Q: One glutamate stands out on the helical face of this target, a truncated MobA family relaxase from Streptococcus, because three serines of the starting nanobody are modelled hydrogen bonding to it.

The target is: MIELSNTNKQYQEIKDELVLEIAEIDMKLEETQEKIATLNKMVEVLINLKSEDHETRKLAKYDFAQMNMTESITLDRLNTDILKLQQELGNEINEYEEIARRQDSFVKIINTNKFTVLKFHENALLE

The starting nanobody is: EVQLQASGGGFVQPGGSLRLSCAASGYILRYFNVGWFRQAPGKEREFVSAIFSSRSSSTYYADSVKGRFTISRDNSKNTVYLQMNSLRAEDTATYYCAPVFFDINGRPYAPSGYWGQGTQVTVSS

In silico complex, binder last:
Amino acid sequence: MIELSNTNKQYQEIKDELVLEIAEIDMKLEETQEKIATLNKMVEVLINLKSEDHETRKLAKYDFAQMNMTESITLDRLNTDILKLQQELGNEINEYEEIARRQDSFVKIINTNKFTVLKFHENALLE
Amino acid sequence: EVQLQASGGGFVQPGGSLRLSCAASGYILRYFNVGWFRQAPGKEREFVSAIFSSRSSSTYYADSVKGRFTISRDNSKNTVYLQMNSLRAEDTATYYCAPVFFDINGRPYAPSGYWGQGTQVTVSS
């Protein structure tokens, strides 16, 4: 009884740790996605600055200024940074999937032990 | 491991229409600039169309397909589409989808390691 109760506390603590791990990787994913979105917008601005359409060029000039872009920002640098961030995103997605898989496996273990604890309590009452 | 799968090809008569689909497993396509490229036998792969990942979903087309092809994105299905209208014999090719990047001159390309299986489009009488 007491040993099973302590085991349930240990399982709950592990479950809480897994929730924190998922929250941390969710924050990393969001941060990486925001960086990629910003760099992709910069690429779009640089392409649209050379557009044959006057209104497209005008909007691109506005966006260039609003994003505080400078002449040092080039498509080559953006391509390099985007590729690096895309690799980081892939790694973070794999990490998220691994943590999610471990969490699912741990929930199954907890449910199995919960059933054992309930059955043990039931047997003790019959005595 | 990322896989980009192009599908929806087939045989059509000149003037016909087809819609191609690009789907990925292991990637969330809305965070990538995605493009269509094509290759006819004996020719090099050439750019067809791209859609930017930005909220505006800006699009870019090769001159040979402007006004006939429309690229679009459905984030709920993690899929990019290429609607091809008014098809011509010169559109006959294997079509591929890939992440798209832009060289120093602003010309679209895809890294060589990202070419998956393509889908055949054949336009003939």
């Amino acid at each position: 009884m007491i040993e099973l109760s302590n085991t349930n506390k240990q399982y709950q603590e592990i479950k809480d740790e897994l929730v924190l791990e998922i929250a941390e990787i969710d924050m990393k994913l969001e941060e990486t996605q925001e960086k990629i979105a910003t760099l992709n917008k910069m690429v779009e601005v640089l392409i649209n600055l050379k557009s044959e359409d006057h209104e497209t060029r005008k909007l691109a000039k506005y966006d260039f200024a609003q994003m505080n872009m400078t002449e040092s920002i080039t498509l080559d640098r953006l391509n390099t940074d985007i590729l690096k961030l895309q690799q980081e995103l892939g790694n973070e997605i794999n990490e998220y999937e691994e943590i999610a898989r471990r969490q699912d496996s741990f929930v199954k273990i907890i449910n199995t032990n919960k059933f054992t604890v309930l059955k043990f309590h039931e047997n003790a009452l019959l005595e | 491991e990322v896989q980009l799968q192009a599908s929806g090809g087939g045989f059509v008569q000149p003037g016909g229409s087809l819609r191609l689909s690009c789907a990925a497993s292991g990637y969330i396509l809305r965070y990538f600039n995605v493009g269509w490229f094509r290759q006819a036998p004996g020719k090099e792969r050439e750019f067809v169309s791209a859609i930017f990942s930005s909220r505006s979903s800006s699009t870019y087309y090769a001159d040979s397909v402007k006004g006939r092809f429309t690229i679009s994105r459905d984030n709920s299905k993690n899929t990019v589409y290429l609607q091809m209208n008014s098809l011509r014999a010169e559109d006959t090719a294997t079509y591929y989808c890939a992440p798209v990047f832009f060289d120093i001159n602003g010309r679209p390309y895809a890294p060589s390691g990202y070419w998956g299986q393509g889908t055949q489009v054949t336009v003939s009488s």

How are edits to the nanobody judged?

A: Structures and outcomes alike are computed, with nothing measured in a lab. Each step is compared with the parent sequence, meaning the best design so far. Numbering is sequential along each chain.

Q: What does Ser56Asn + Phe101Leu + Ile104Ala + Gly106Asn do to affinity?

A: It raises predicted affinity greatly, giving a new parent sequence. In the CDR3 loop, Asn106 rests against target Ile47, which glycine only grazes. Leu101 keeps target Ile82 and Leu83, and Ala104 remains peripheral. In CDR2, position 56 gives up its hydrogen bond to target Glu44. Binder Tyr27 and Ile28 gain contact with target Leu89 and Gln33 respectively, while binder Asn33 and Ser53 each lose a bond to target Asn40. No single edit can take the credit.

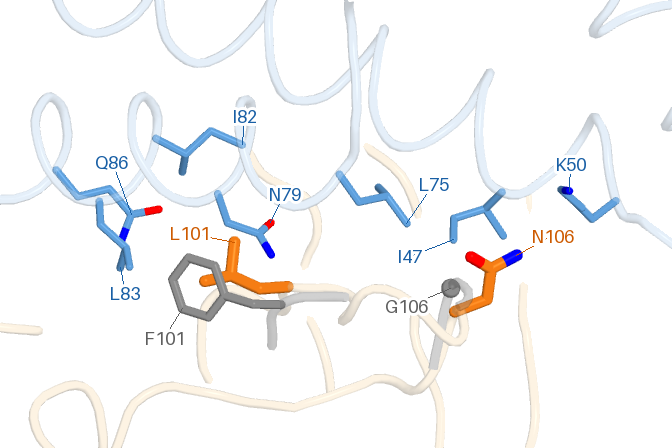
Phe101Leu and Gly106Asn, with old side chains in gray, new ones in orange and target residues, including Ile47, Ile82 and Leu83, in blue. Each close-up shows one of several predicted models, with close polar atoms joined by dashes; the text counts only contacts that most of the models share.

Q: Is binding increased, decreased or unchanged by Ser58His?

A: Sharply decreased, in the prediction. This CDR2 serine hydrogen bonds to target Glu44 and Asn48, whereas histidine keeps only Glu44. Two CDR1 hydrogen bonds also disappear, so the larger ring may shift how the binder sits.

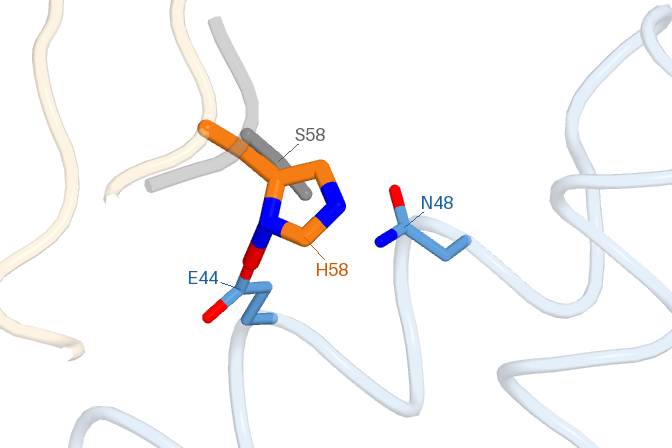
Ser58His beside target Glu44 and Asn48.

Q: Does Tyr27Trp + Tyr31Val + Phe32Gly + Tyr114Phe build on the parent sequence or undermine it?

A: It undermines predicted binding badly. In CDR1, position 27 leaves target Leu89 and Ile93, position 31 leaves Gln33, Ala37 and Asn40, and position 32 leaves Ile36, Gln86 and Leu89. Binder Phe114 still meets target Gln86 and adds Leu83. Lost CDR1 packing is a plausible cause, though no edit is isolated.

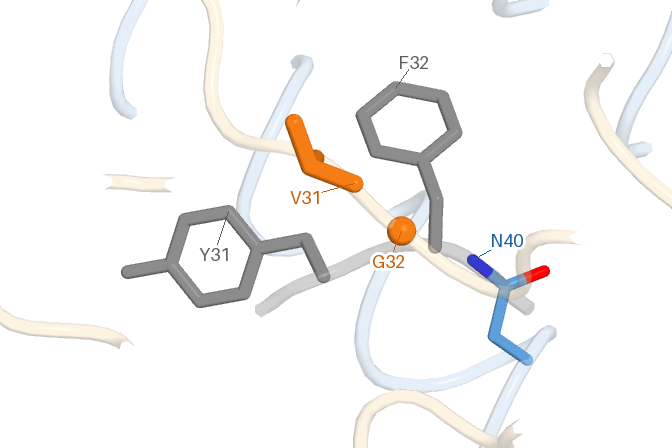
Tyr31Val and Phe32Gly near target Asn40, with the old binder laid onto the new pose.

Q: Does Phe52Tyr favour or disfavour binding?

A: It strongly disfavours modelled binding. Phe52, in CDR2, lies against target Val43, Glu44 and Ile47. The added hydroxyl may fit poorly on that largely nonpolar patch, but the variant cannot be placed reliably enough to tell.

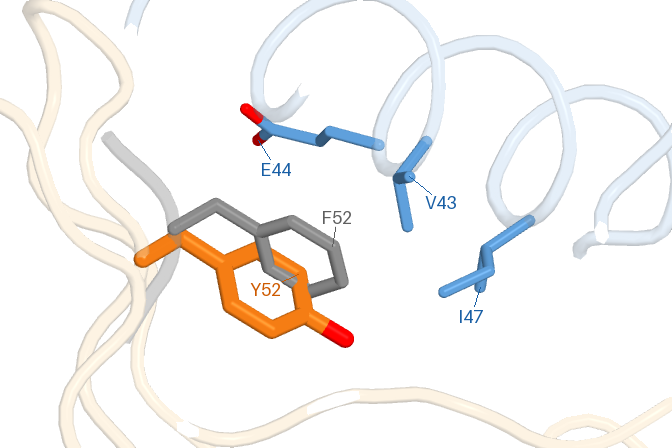
Phe52Tyr with target Val43, Glu44 and Ile47.

Q: What happens to affinity with Asn106Asp?

A: Predicted affinity stays about level, and the edit is not kept. Aspartate retains target Ile47 and forms a salt bridge with Lys50, while binder Ile28 loses its packing against target Gln33. An exposed charge pair may barely repay the cost of displacing water.

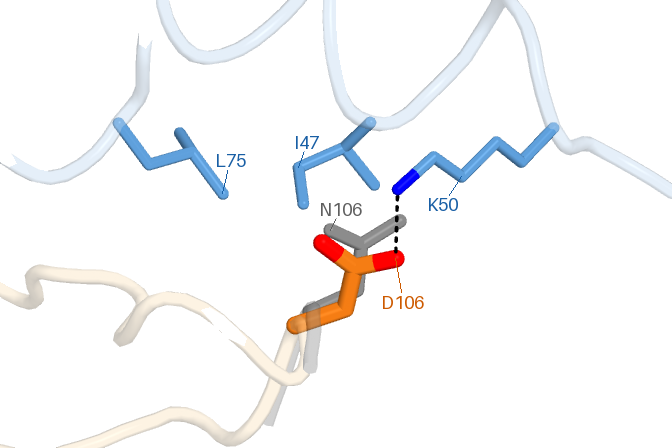
Asn106Asp with target Ile47, Lys50 and Leu75.

Q: How would you classify the effect of Phe52Gln?

A: As a large decrease in predicted binding. No trustworthy arrangement of the complex emerges, so the new contacts are unknown. A flexible polar amide is probably a poor substitute for a ring covering target Val43 and Ile47.

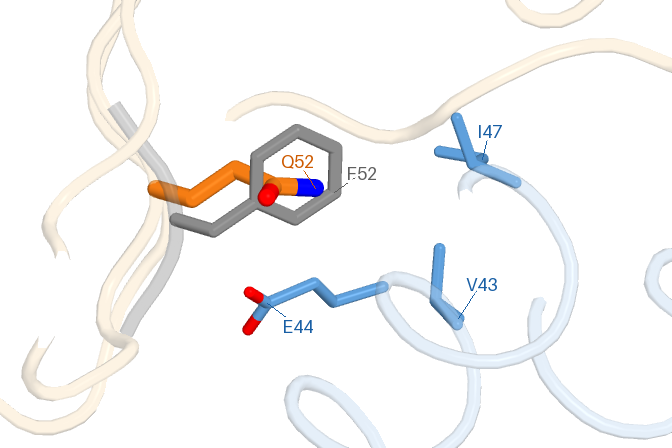
Phe52Gln with target Val43, Glu44 and Ile47.

Q: How does Arg107Glu compare with the parent sequence?

A: It keeps pace in the prediction and is not carried forward. Neither side chain at this CDR3 position makes lasting contact with the target, which may be why reversing the charge matters so little.

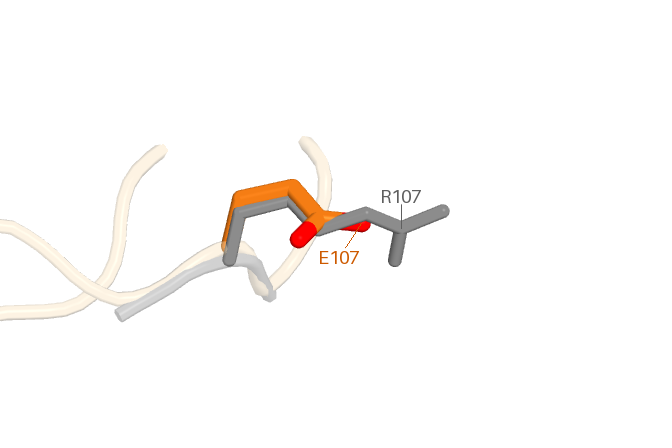
Arg107Glu, with no target residue close enough to draw.

Q: Is binding favoured or disfavoured by Asn106Tyr?

A: It is predicted to be favoured, and the edit joins the parent sequence. Asparagine lies against target Ile47 alone, while tyrosine spans Ile47, Lys50 and Leu75. A broad ring plausibly suits those branched side chains and the lysine's hydrocarbon stem. Binder Gly26 also gains a backbone hydrogen bond to target Gln33, and binder Tyr31 reaches target Glu34.

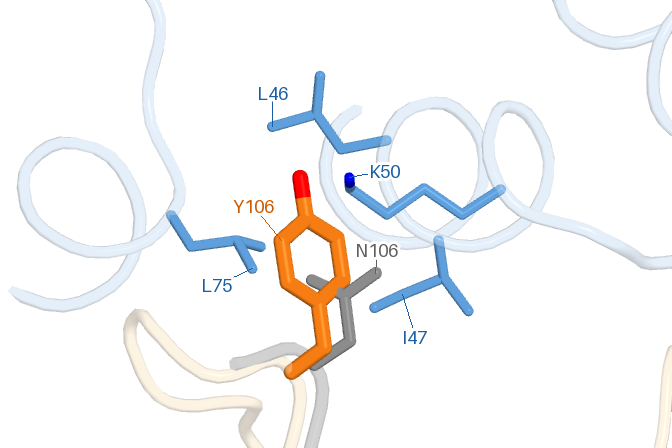
Asn106Tyr among target Leu46, Ile47, Lys50 and Leu75.

Q: What does Asn33Ser do to affinity?

A: It reduces expected affinity. This CDR1 asparagine nestles against target Asn40 and hydrogen bonds to its backbone. Serine hardly reaches that residue, apparently being too short, and the bond from binder Gly26 to target Gln33 goes too.

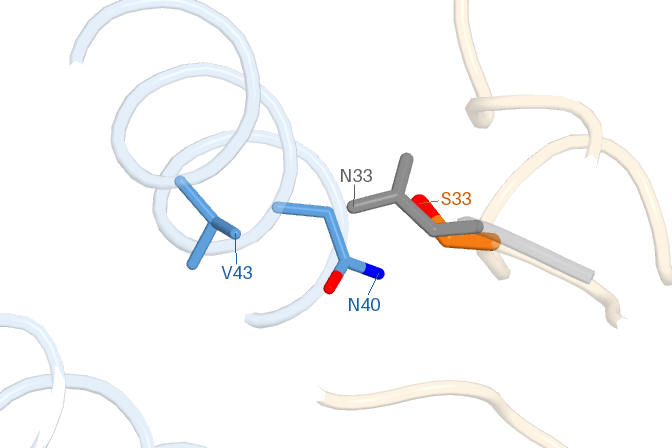
Asn33Ser near target Asn40 and Val43.

Q: Classify Phe32Trp + Ser58Asp + Pro99Leu + Tyr106Leu: is binding increased, decreased or unchanged?

A: Greatly decreased, as computed. Asp58 replaces a hydrogen bond to target Glu44 with a nearby negative charge, and Leu106 keeps target Lys50 but loses Ile47 and Leu75. Trp32 preserves contact with target Ile36 and Gln86, and position 99 only brushes Gln86 either way. Repulsion and lost packing are both likely contributors, but their shares cannot be separated.

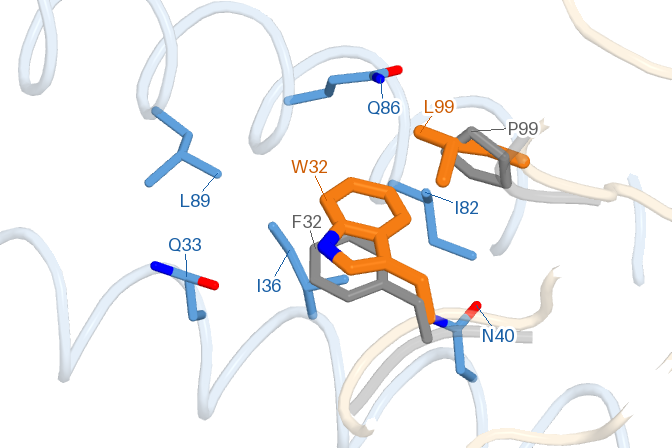
Phe32Trp and Pro99Leu with target residues including Ile36, Gln86 and Leu89.

Q: Does Ile28Gln undermine the parent sequence or build on it?

A: It builds on it, improving predicted binding, and is carried forward. This CDR1 position keeps its backbone hydrogen bond to target Gln33 but stops packing there. Binder Tyr31 trades contact with target Glu34 for a hydrogen bond to Glu30, binder Val2 and Phe32 gain target Leu89, and binder Gly26 loses its bond to Gln33. The benefit seems indirect, perhaps a resettling of the loop.

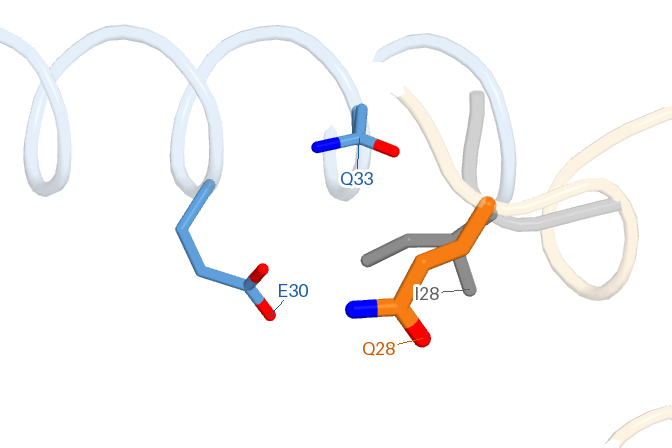
Ile28Gln beside target Glu30 and Gln33.

Q: Does Tyr31His favour or disfavour binding?

A: It does neither appreciably in the prediction, so tyrosine stays. Histidine loses the hydrogen bond to target Glu30 but preserves the packing against Gln33 and Ala37 and the backbone bond to Asn40. That suggests the ring matters more than the hydroxyl.

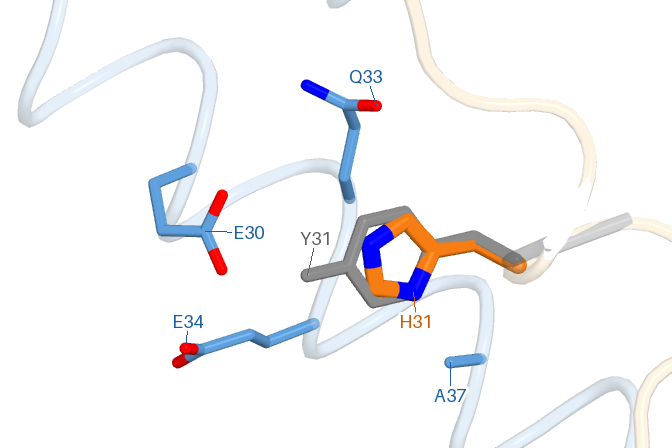
Tyr31His with target Glu30, Gln33, Glu34 and Ala37.

Q: What does Asp103Ile do to affinity?

A: It reduces predicted affinity steeply. Both side chains only skim target Leu75 and Asn79, so direct contacts do not explain the drop. However, binder Phe102 loses target Leu75, and binder Asn33 and Ser58 each lose a hydrogen bond. The aspartate may help hold CDR3 in shape.

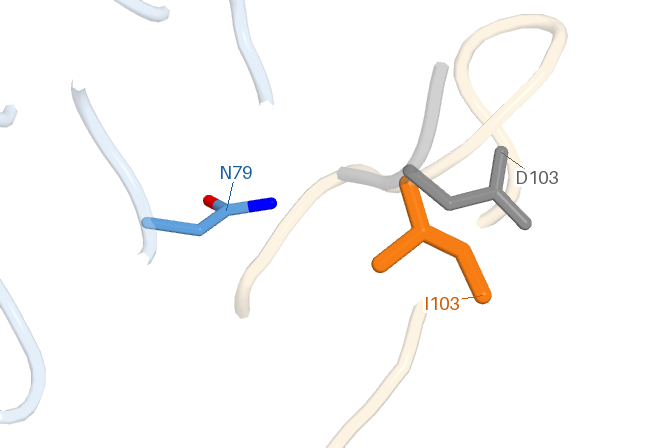
Asp103Ile near target Asn79.

Q: Is binding increased, decreased or unchanged with Phe32Asp?

A: Decreased, according to the prediction. The phenylalanine bridges target Ile36, Gln86 and Leu89, whereas aspartate makes only glancing contact with Ile36 and Asn40. A short, charged group seems ill suited to that greasy surface. Binder Leu101 also loses target Asn79, and new contacts from binder Glu1 and Tyr31 do not compensate.

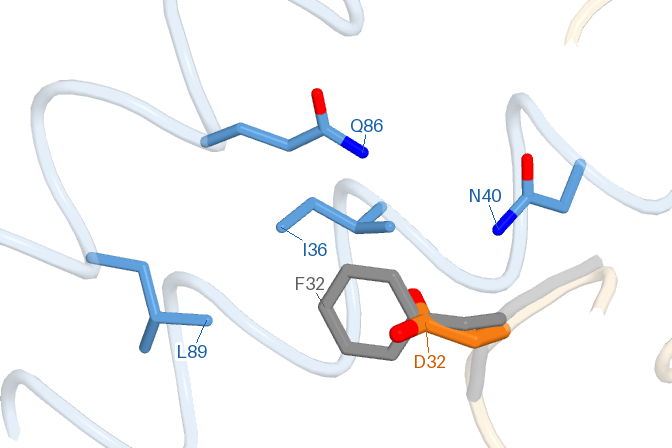
Phe32Asp with target Ile36, Asn40, Gln86 and Leu89.

Q: Does Phe52Asp build on the parent sequence or undermine it?

A: It severely undermines modelled binding. Aspartate holds none of the ring's contacts with target Val43, Glu44 and Ile47, and Glu44 may repel it. Binder Asn33 also lets go of target Asn40, and binder Ser54 loses its bond to Glu44.

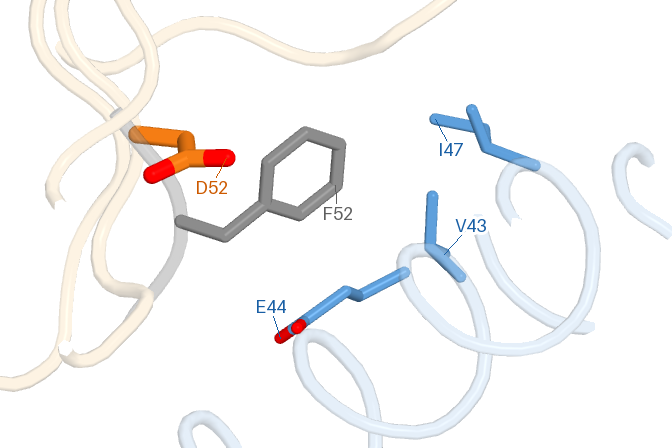
Phe52Asp with target Val43, Glu44 and Ile47.

Q: Comment on whether Asn33Tyr + Phe52Tyr + Phe102Leu + Tyr114Asn favours or disfavours binding.

A: It heavily disfavours predicted binding. Tyr33 retains target Asn40, and Leu102 retains target Val43, Ile47, Leu75 and Asn79. But Tyr52 comes away from its patch, Asn114 loses target Leu83 and Gln86, and hydrogen bonds from binder Ser58 and Tyr109 vanish. Phe52Tyr is very damaging alone and could account for the drop, leaving the other edits' effects uncertain.

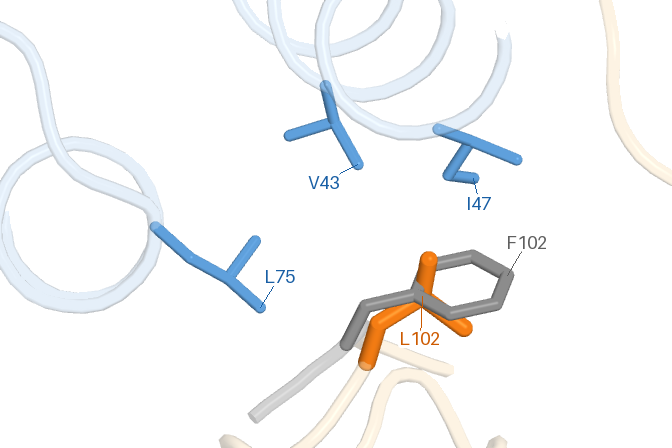
Phe102Leu with target Val43, Ile47 and Leu75.

Q: What happens to affinity with Phe52Lys?

A: Computed affinity falls a long way. Lysine touches target Glu44 without forming a salt bridge and abandons Val43 and Ile47, while binder Asn33 and Ser58 lose their hydrogen bonds. A complementary charge apparently cannot replace the ring's nonpolar fit.

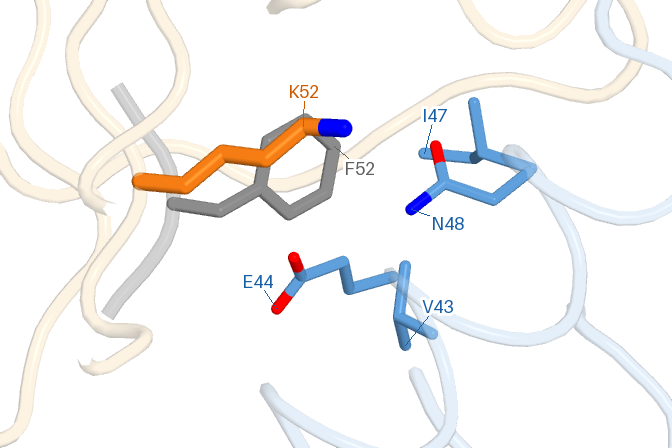
Phe52Lys with target Val43, Glu44, Ile47 and Asn48.

Q: How would you classify the effect of Gly26Ile?

A: Predicted binding is essentially unchanged, so the parent sequence stands. This CDR1 glycine scarcely reaches target Ile93, while isoleucine lies against Ile93, Tyr96 and Glu97. The contacts do not explain why that extra packing brings no benefit.

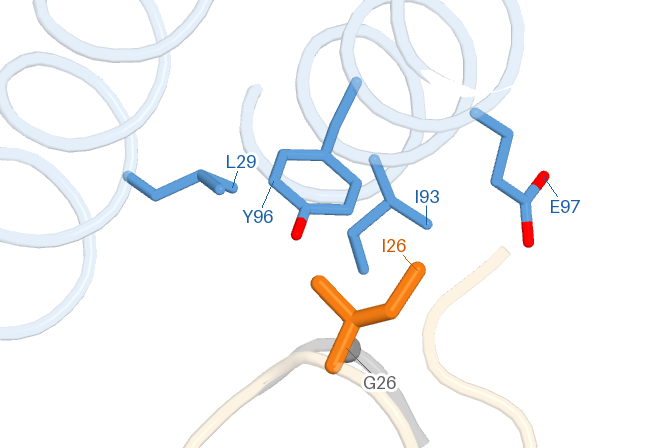
Gly26Ile with target Leu29, Ile93, Tyr96 and Glu97.

Q: Which design comes out best overall?

A: The one carrying Ile28Gln + Ser56Asn + Phe101Leu + Ile104Ala + Gly106Tyr. It is predicted to bind far better than the start, with a confidently modelled interface.

Its sequence is: EVQLQASGGGFVQPGGSLRLSCAASGYQLRYFNVGWFRQAPGKEREFVSAIFSSRNSSTYYADSVKGRFTISRDNSKNTVYLQMNSLRAEDTATYYCAPVLFDANYRPYAPSGYWGQGTQVTVSS

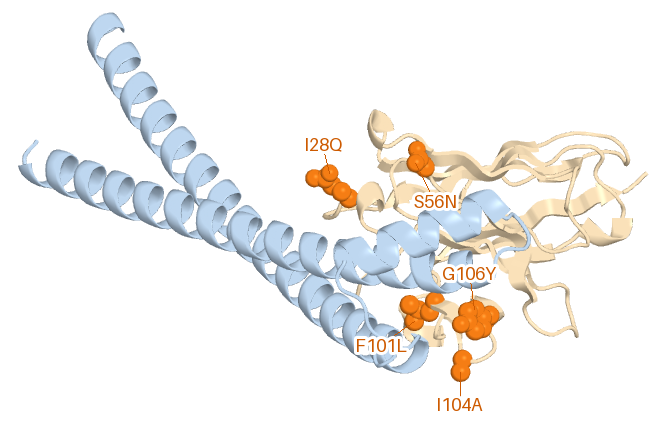
The final complex, with the target in pale blue, the binder in pale orange and side chains that differ from the start as orange spheres.

Q: What does this target want from a binder?

A: The predictions favour nonpolar cover over two patches. Around target Val43, Ile47 and Leu75, that comes from binder Phe52, Phe102 and Tyr106, with Phe52 tolerating none of the replacements tried, even tyrosine. Around target Ile36, Leu83 and Leu89, it comes from binder Tyr27, Phe32, Leu101 and Tyr114. A ring at binder position 31, tyrosine or histidine, suits target Gln33 and Ala37.

They also favour compact hydrogen bonding partners: binder Asn33 for target Asn40, and serines at 54 and 58 for target Glu44. Binder Gln28 and Asp103 both do better than isoleucine, possibly through loop shape. Extra packing at 26, a salt bridge at 106 and charge reversal at 107 offer little. The edits to avoid are polar or charged replacements at 52, aspartate at 32, shortening at 33, and bulk or, probably, negative charge at 58.